A tryptophan on a helix of the target, a bacterial CN hydrolase domain-containing protein, marked the site occupied by a 123-residue nanobody. All structures and binding outcomes described here were computed, not measured in experiments.

Target sequence: MKGLNVSYTSFSIAAPGRAYDGVTVGSDKWNELLGQQMAILEAAGAEQIVSGYAAAIGKFVNVNKYDSVEKSETVIAQLAASQLIEVEASGPFIEFERWFELIG

Starting nanobody: ELQLVESGGGLVQAGGSLTVSCAASGFTFSSYAMGWSRQAPGKERELVAMILTSGTTDYADTVEGRFTISRDNAKNTLYLQMNSLKPEDTAMYYCVAIDYFWAWFGGFPYFYWGQGTQVTVSG

This is the structural model for those sequences.
């Protein structure tokens, strides 16, 4: 059956959460916090498509693929609840092939 | 599996010089930014030198002009030449691989480091 693996691609804008307040870059605590983020993403099966700094808007952006929208929502909720990130925006990333299907 | 093994540490008199090196394996060395961090007793780790895949270097103010980081991609080896050493340079020195791939949600790189090599500078 086609569609057995329904995937969801998310686009998000997020900043470091308050857990990083006062934490020195490259310290043991720094890696511990990032390790928690990595564990949450890995547990959800997140596939990183692109991540970077969008200089035109001054924000960090992330495009990740998941097996379901629920996996993406779980990652965002767990990272935010742990104060590892502050979410500014999150929603679907719509590739142009899908976009043309929708407006069609 | 990523491995970083430091060597070349030892005891040196103030004003002296020392080179520490790092043998890297388990990853594509030329694709990683690399660095040296140090940790003195009772202090946090401090990144003192970094070298990008482009070859561009950057140093902490406390060591600039005295330390030189370099890499040999053919030998998967990172070096730190330390000159004009001071007692405050006494620390465990760690080879660092800097993973920007995990810079999710905030642009923060993850740091892998080895077991370190001790540098002790006596007055």

Numbering is sequential along each chain and follows no antibody scheme. At the start, that tryptophan, target W30, met F108, P109 and F111 of the binder's CDR3 loop. Earlier in the loop, W104 and F105 lay against target L41, while framework R45 formed a salt bridge with target D28.

## Variant 1

With G106Y+G107P in CDR3, the modelled interface improved greatly. Both glycines had only grazed the target. Y106 packed against target A15, P16, F60 and I85 and hydrogen-bonded to Q37 and the L84 backbone, while P107 rested on target F60. Added contact and a stiffer loop may both have helped, although the swaps were not separated here. This variant became the current lead.

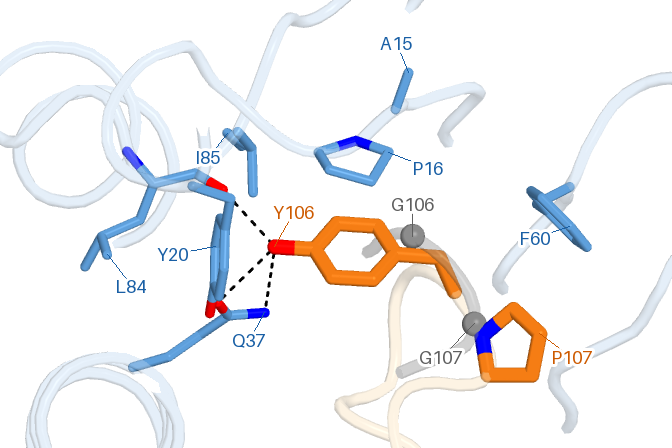
G106Y+G107P near target P16, Q37, F60 and I85, with old side chains in gray, new ones in orange and target residues in blue. Only one of the repeated predictions is pictured each time, with dashes for its possible hydrogen bonds; the text follows the consensus of the predictions, so the two can differ.

## Variant 2

F108G had a negative predicted effect and was not kept. The binder's phenyl ring had covered target P16, Y20, W30 and L34, whereas glycine only brushed the last two. The swap probably left this hydrophobic patch poorly filled.

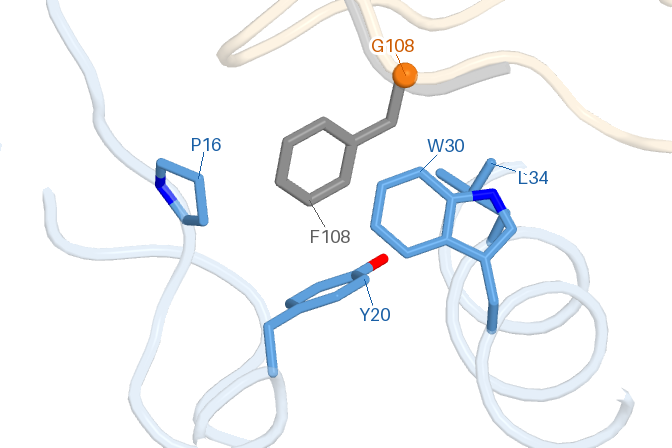
F108G beside target P16, Y20, W30 and L34.

## Variant 3

Under F108D+F111M, the modelled interface deteriorated sharply, and the binder could not be placed reliably. In the current lead, both rings had touched target W30, with F111 also lying over V25 and G26. A carboxylate would plausibly suit this nonpolar surface badly, but the methionine's share of the loss was unknown.

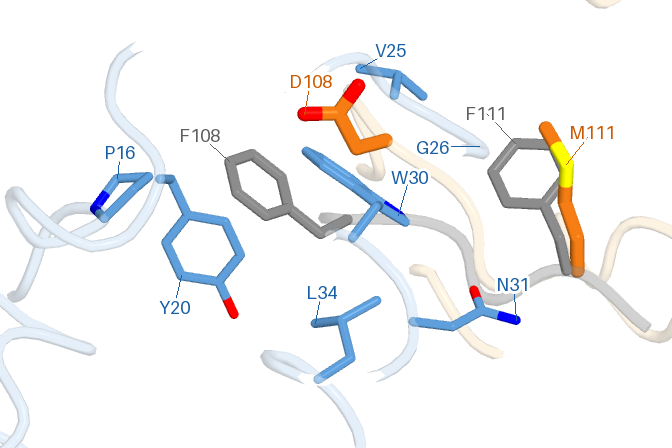
F108D+F111M laid onto the current lead's pose, near target Y20, V25, W30 and L34.

## Variant 4

A103G left the modelled interface essentially unchanged. Either residue at this CDR3 position hydrogen-bonded to target Q37 through its backbone, which suggested that the methyl group contributed little. The current lead kept alanine.

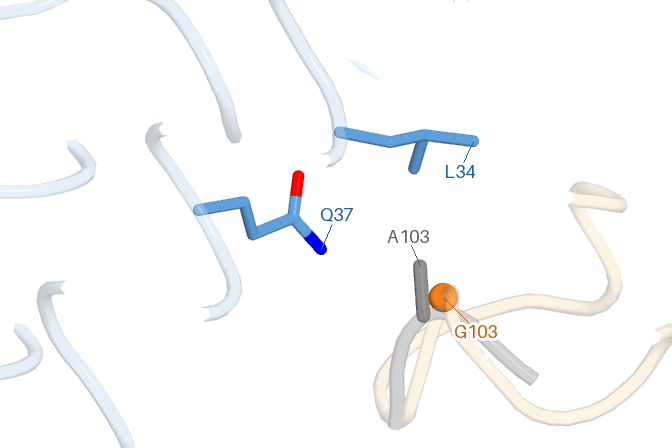
A103G next to target L34 and Q37.

## Variant 5

The predicted effect of W102A+Y106G was negative. Binder W102 had lacked a steady partner, and alanine there gained contact with target M38. Glycine at 106, however, gave up the tyrosine's packing and both hydrogen bonds. That loss seemed the likelier cause, although neither swap was tested alone.

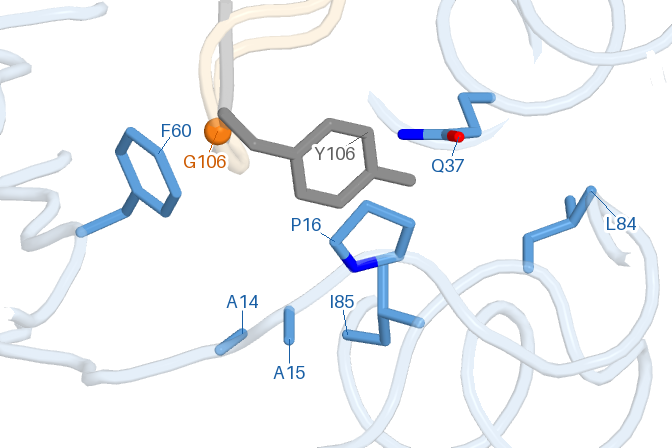
Y106G among target A15, P16, Q37, F60 and I85.

## Variant 6

When Y106G+F108G was tried, the modelled interface deteriorated. Both binder rings had adjoined target P16, and the glycines made only glancing contacts. Binder P107 moved from target F60 to Y20, W30 and L34, the patch that F108 had vacated, but apparently could not compensate.

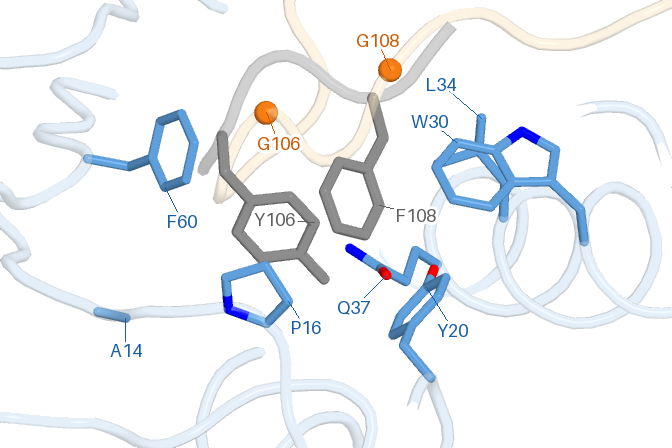
Y106G+F108G with target P16, Y20, W30, L34 and F60.

## Variant 7

For W104M+Y106G, the predicted effect was strongly negative. Binder W104 had spanned target M38, L41, A46, E47, Q48 and N64. In a shifted pose, methionine instead touched target I85 and made a backbone hydrogen bond to N62, while G106 scarcely reached F60. Since the other pairs containing Y106G had cost less, the ring at 104 may have helped to position the loop.

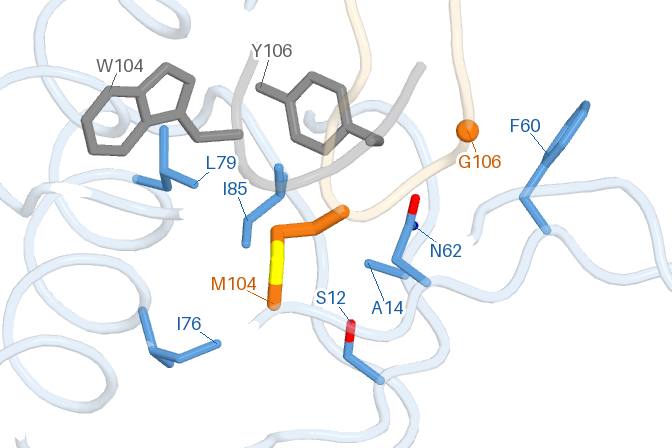
W104M+Y106G near target F60, N62 and I85, with the old binder laid onto the new pose.

## Variant 8

Y106W+F111Y made the modelled interface deteriorate severely, leaving no dependable pose. Both swaps preserved aromatic character but added bulk, at sites that had faced target P16 and W30, respectively. Crowding was possible, though there were no new contacts to confirm it or to single out either swap.

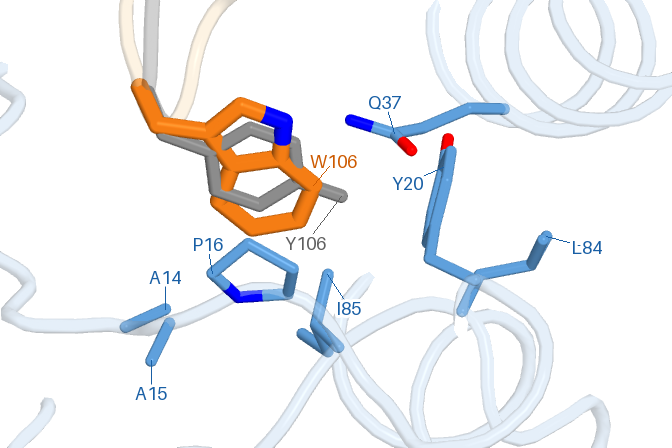
Y106W beside target A15, P16, Y20, Q37 and I85.

## Variant 9

F101N had a positive predicted effect and was carried into the current lead. This CDR3 phenylalanine had leaned on target M38, whereas asparagine only skimmed Q48, so the local contacts did not explain the gain. Elsewhere, binder F105 reached target Q37 and binder Y106 reached target Y20, hinting that the loop had settled differently.

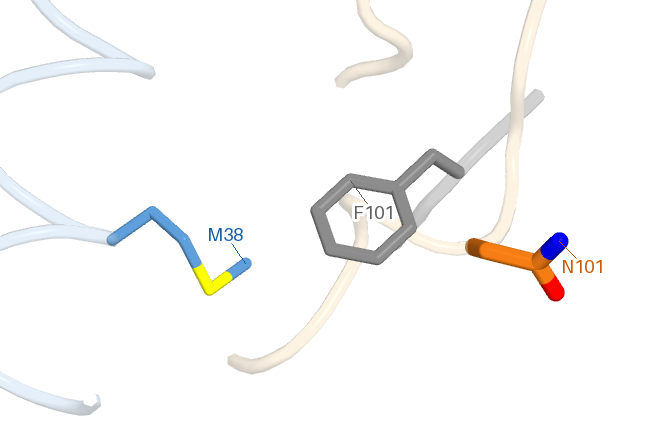
F101N next to target M38.

## Variant 10

With W102A+Y106D, the modelled interface improved, and both swaps joined the current lead. Alanine kept the contact with target M38 but not L34. Aspartate still packed against target P16 and F60, though it lost the tyrosine's other contacts, including both hydrogen bonds.

The benefit may have come from neighbouring residues: binder N101 gained a hydrogen bond to target Q48, the A103 backbone exchanged target Q48 for Q37, and F105 reached target S12. A ring at 106 was therefore dispensable in this setting. The contrast with W102A+Y106G suggested an advantage for aspartate over glycine, although that variant had also lacked F101N.

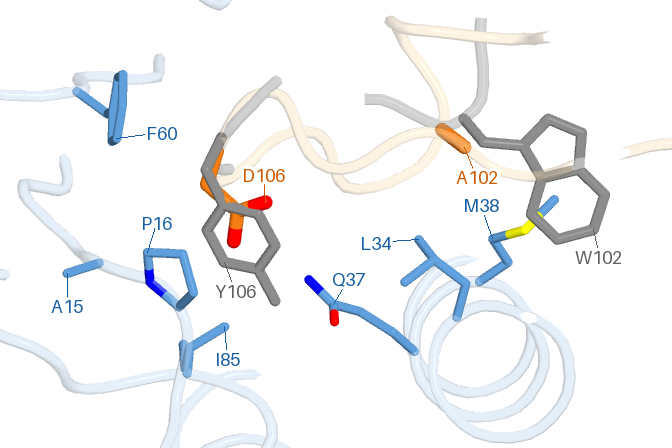
W102A+Y106D among target P16, L34, Q37, M38 and F60.

## Variant 11

W104T+F111Q produced a large negative predicted effect, and no trustworthy pose emerged. Smaller polar side chains replaced two binder rings, one against target L41 and Q48 and the other against V25 and W30. Lost packing at either site could have been responsible.

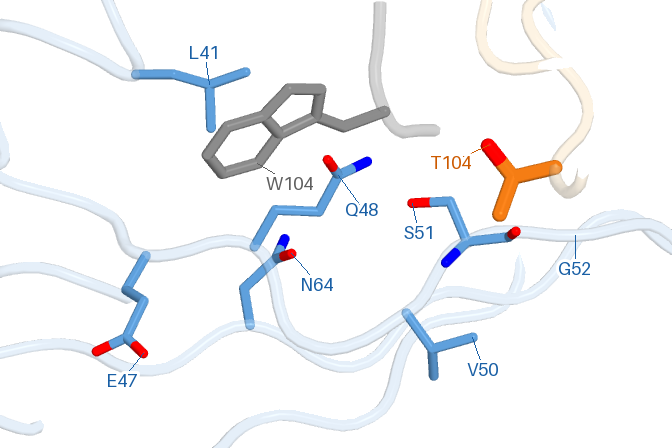
W104T laid onto the current lead's pose, near target L41, E47, Q48 and N64.

## Variant 12

After N101Y+P109N, the modelled interface deteriorated greatly, and the binder's placement became uncertain. N101 had hydrogen-bonded to target Q48, while P109 had met target W30 through packing and a backbone hydrogen bond. Removing proline may have loosened the loop, and restoring a ring at 101 may have undone the earlier gain.

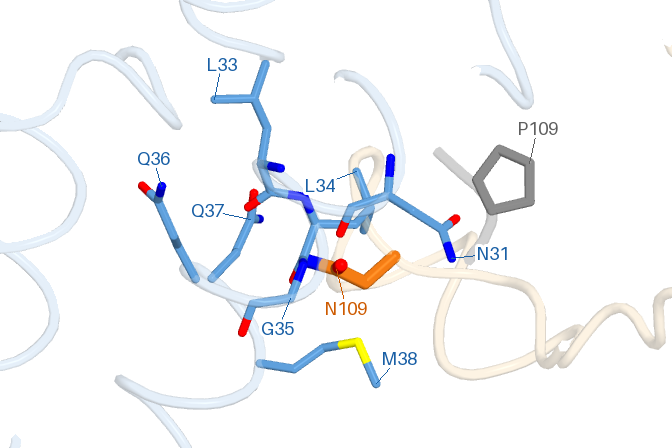
P109N laid onto the current lead's pose, beside target N31, L34, Q37 and M38.

## Variant 13

The predicted effect of W104F was roughly neutral. Phenylalanine retained the packing against target L41, A46, E47 and Q48 and the backbone hydrogen bond to S51, losing only N64. A single aromatic ring thus appeared sufficient, though the current lead kept tryptophan.

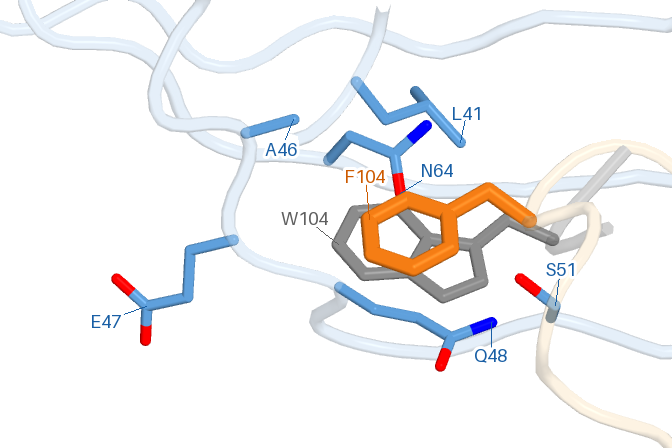
W104F with target L41, A46, E47, Q48, S51 and N64.

## Variant 14

D106S+Y110R had a strongly negative predicted effect. Serine held on to target P16 but lost F60. Binder Y110 had lain along target N31, L34 and M38, one face of a helix, whereas arginine touched only L34. A flexible, charged chain probably covered that face less well than a flat ring, although serine may have contributed to the loss.

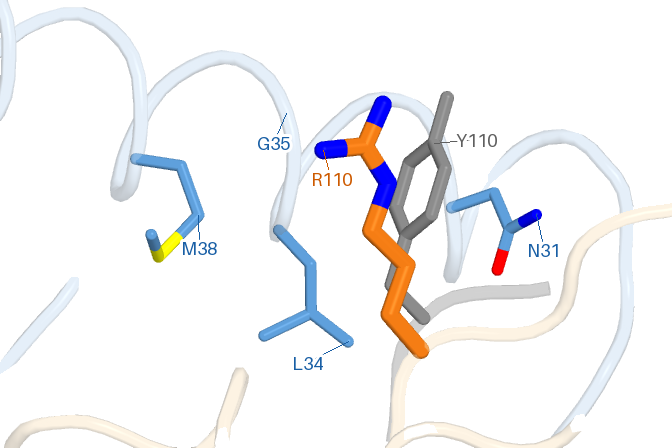
Y110R alongside target N31, L34, G35 and M38.

## Variant 15

With Y110D alone, the modelled interface deteriorated sharply, and no reliable pose remained. This swap isolated the importance of binder position 110. Aspartate was presumably too short and too costly to strip of water to replace a ring against target L34 and M38.

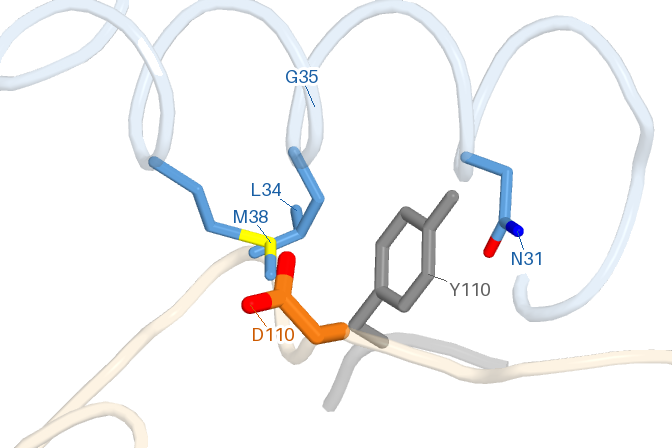
Y110D laid onto the current lead's pose, near target N31, L34, G35 and M38.

## Variant 16

For F105R, the predicted effect was large and negative. The binder's phenylalanine had filled a mostly hydrophobic pocket between target strand residues S12, A14, N62 and I85 and helix residues V75, I76 and L79. Arginine made only faint contact with target S51 and N62, probably because the pocket could not accommodate a buried charge.

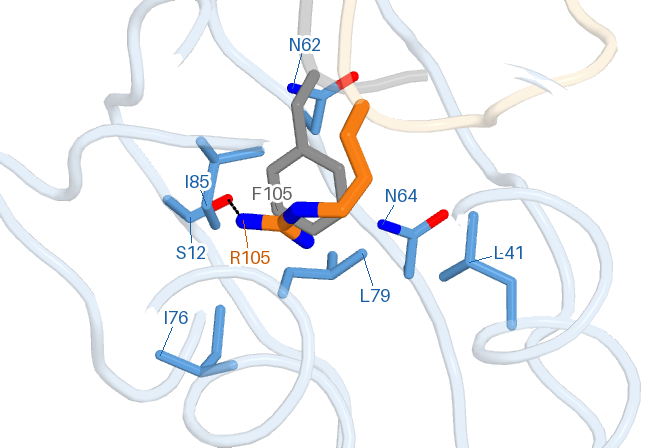
F105R among target S12, N62, I76, L79 and I85.

## What the target wants from a binder

The best design was variant 10, which differed from the start by F101N+W102A+G106D+G107P. Its modelled interface was greatly improved over the start and was predicted with confidence.

Final nanobody: ELQLVESGGGLVQAGGSLTVSCAASGFTFSSYAMGWSRQAPGKERELVAMILTSGTTDYADTVEGRFTISRDNAKNTLYLQMNSLKPEDTAMYYCVAIDYNAAWFDPFPYFYWGQGTQVTVSG

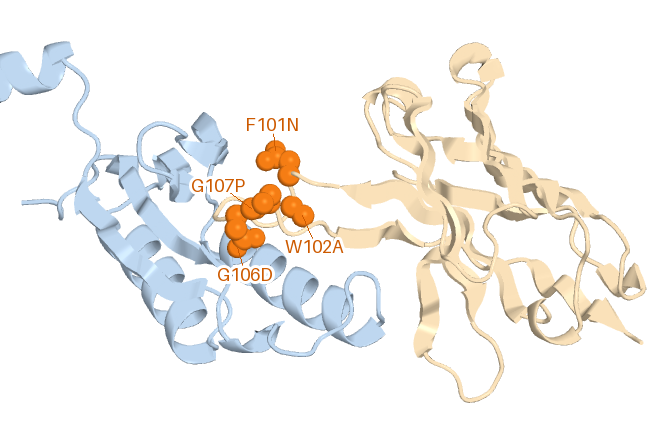
The whole final complex, with the target in pale blue, the binder in pale orange and the side chains that differ from the start as orange spheres.

The predictions favored aromatic CDR3 side chains on the target's nonpolar patches. Single swaps supported binder F105 in the pocket by target I76, L79 and I85, Y110 along target L34 and M38, and, less strongly, F108 against target Y20 and W30. Binder position 104 accepted tryptophan or phenylalanine beside target L41. Keeping P109 and F111 near target W30 also appeared favorable, but that evidence came only from paired swaps. Framework E44, R45 and W113 contacted the region around target S27 and D28 and were never varied.

Around these rings, the predictions favored modest side chains: asparagine at 101, alanine at 102 together with aspartate at 106, and alanine or glycine at 103. Proline at 107 belonged to a favorable pair but was not tested alone. The predictions disfavored arginine at 105, aspartate at 110 and glycine at 108, as well as every pair that returned 106 to glycine or replaced F111.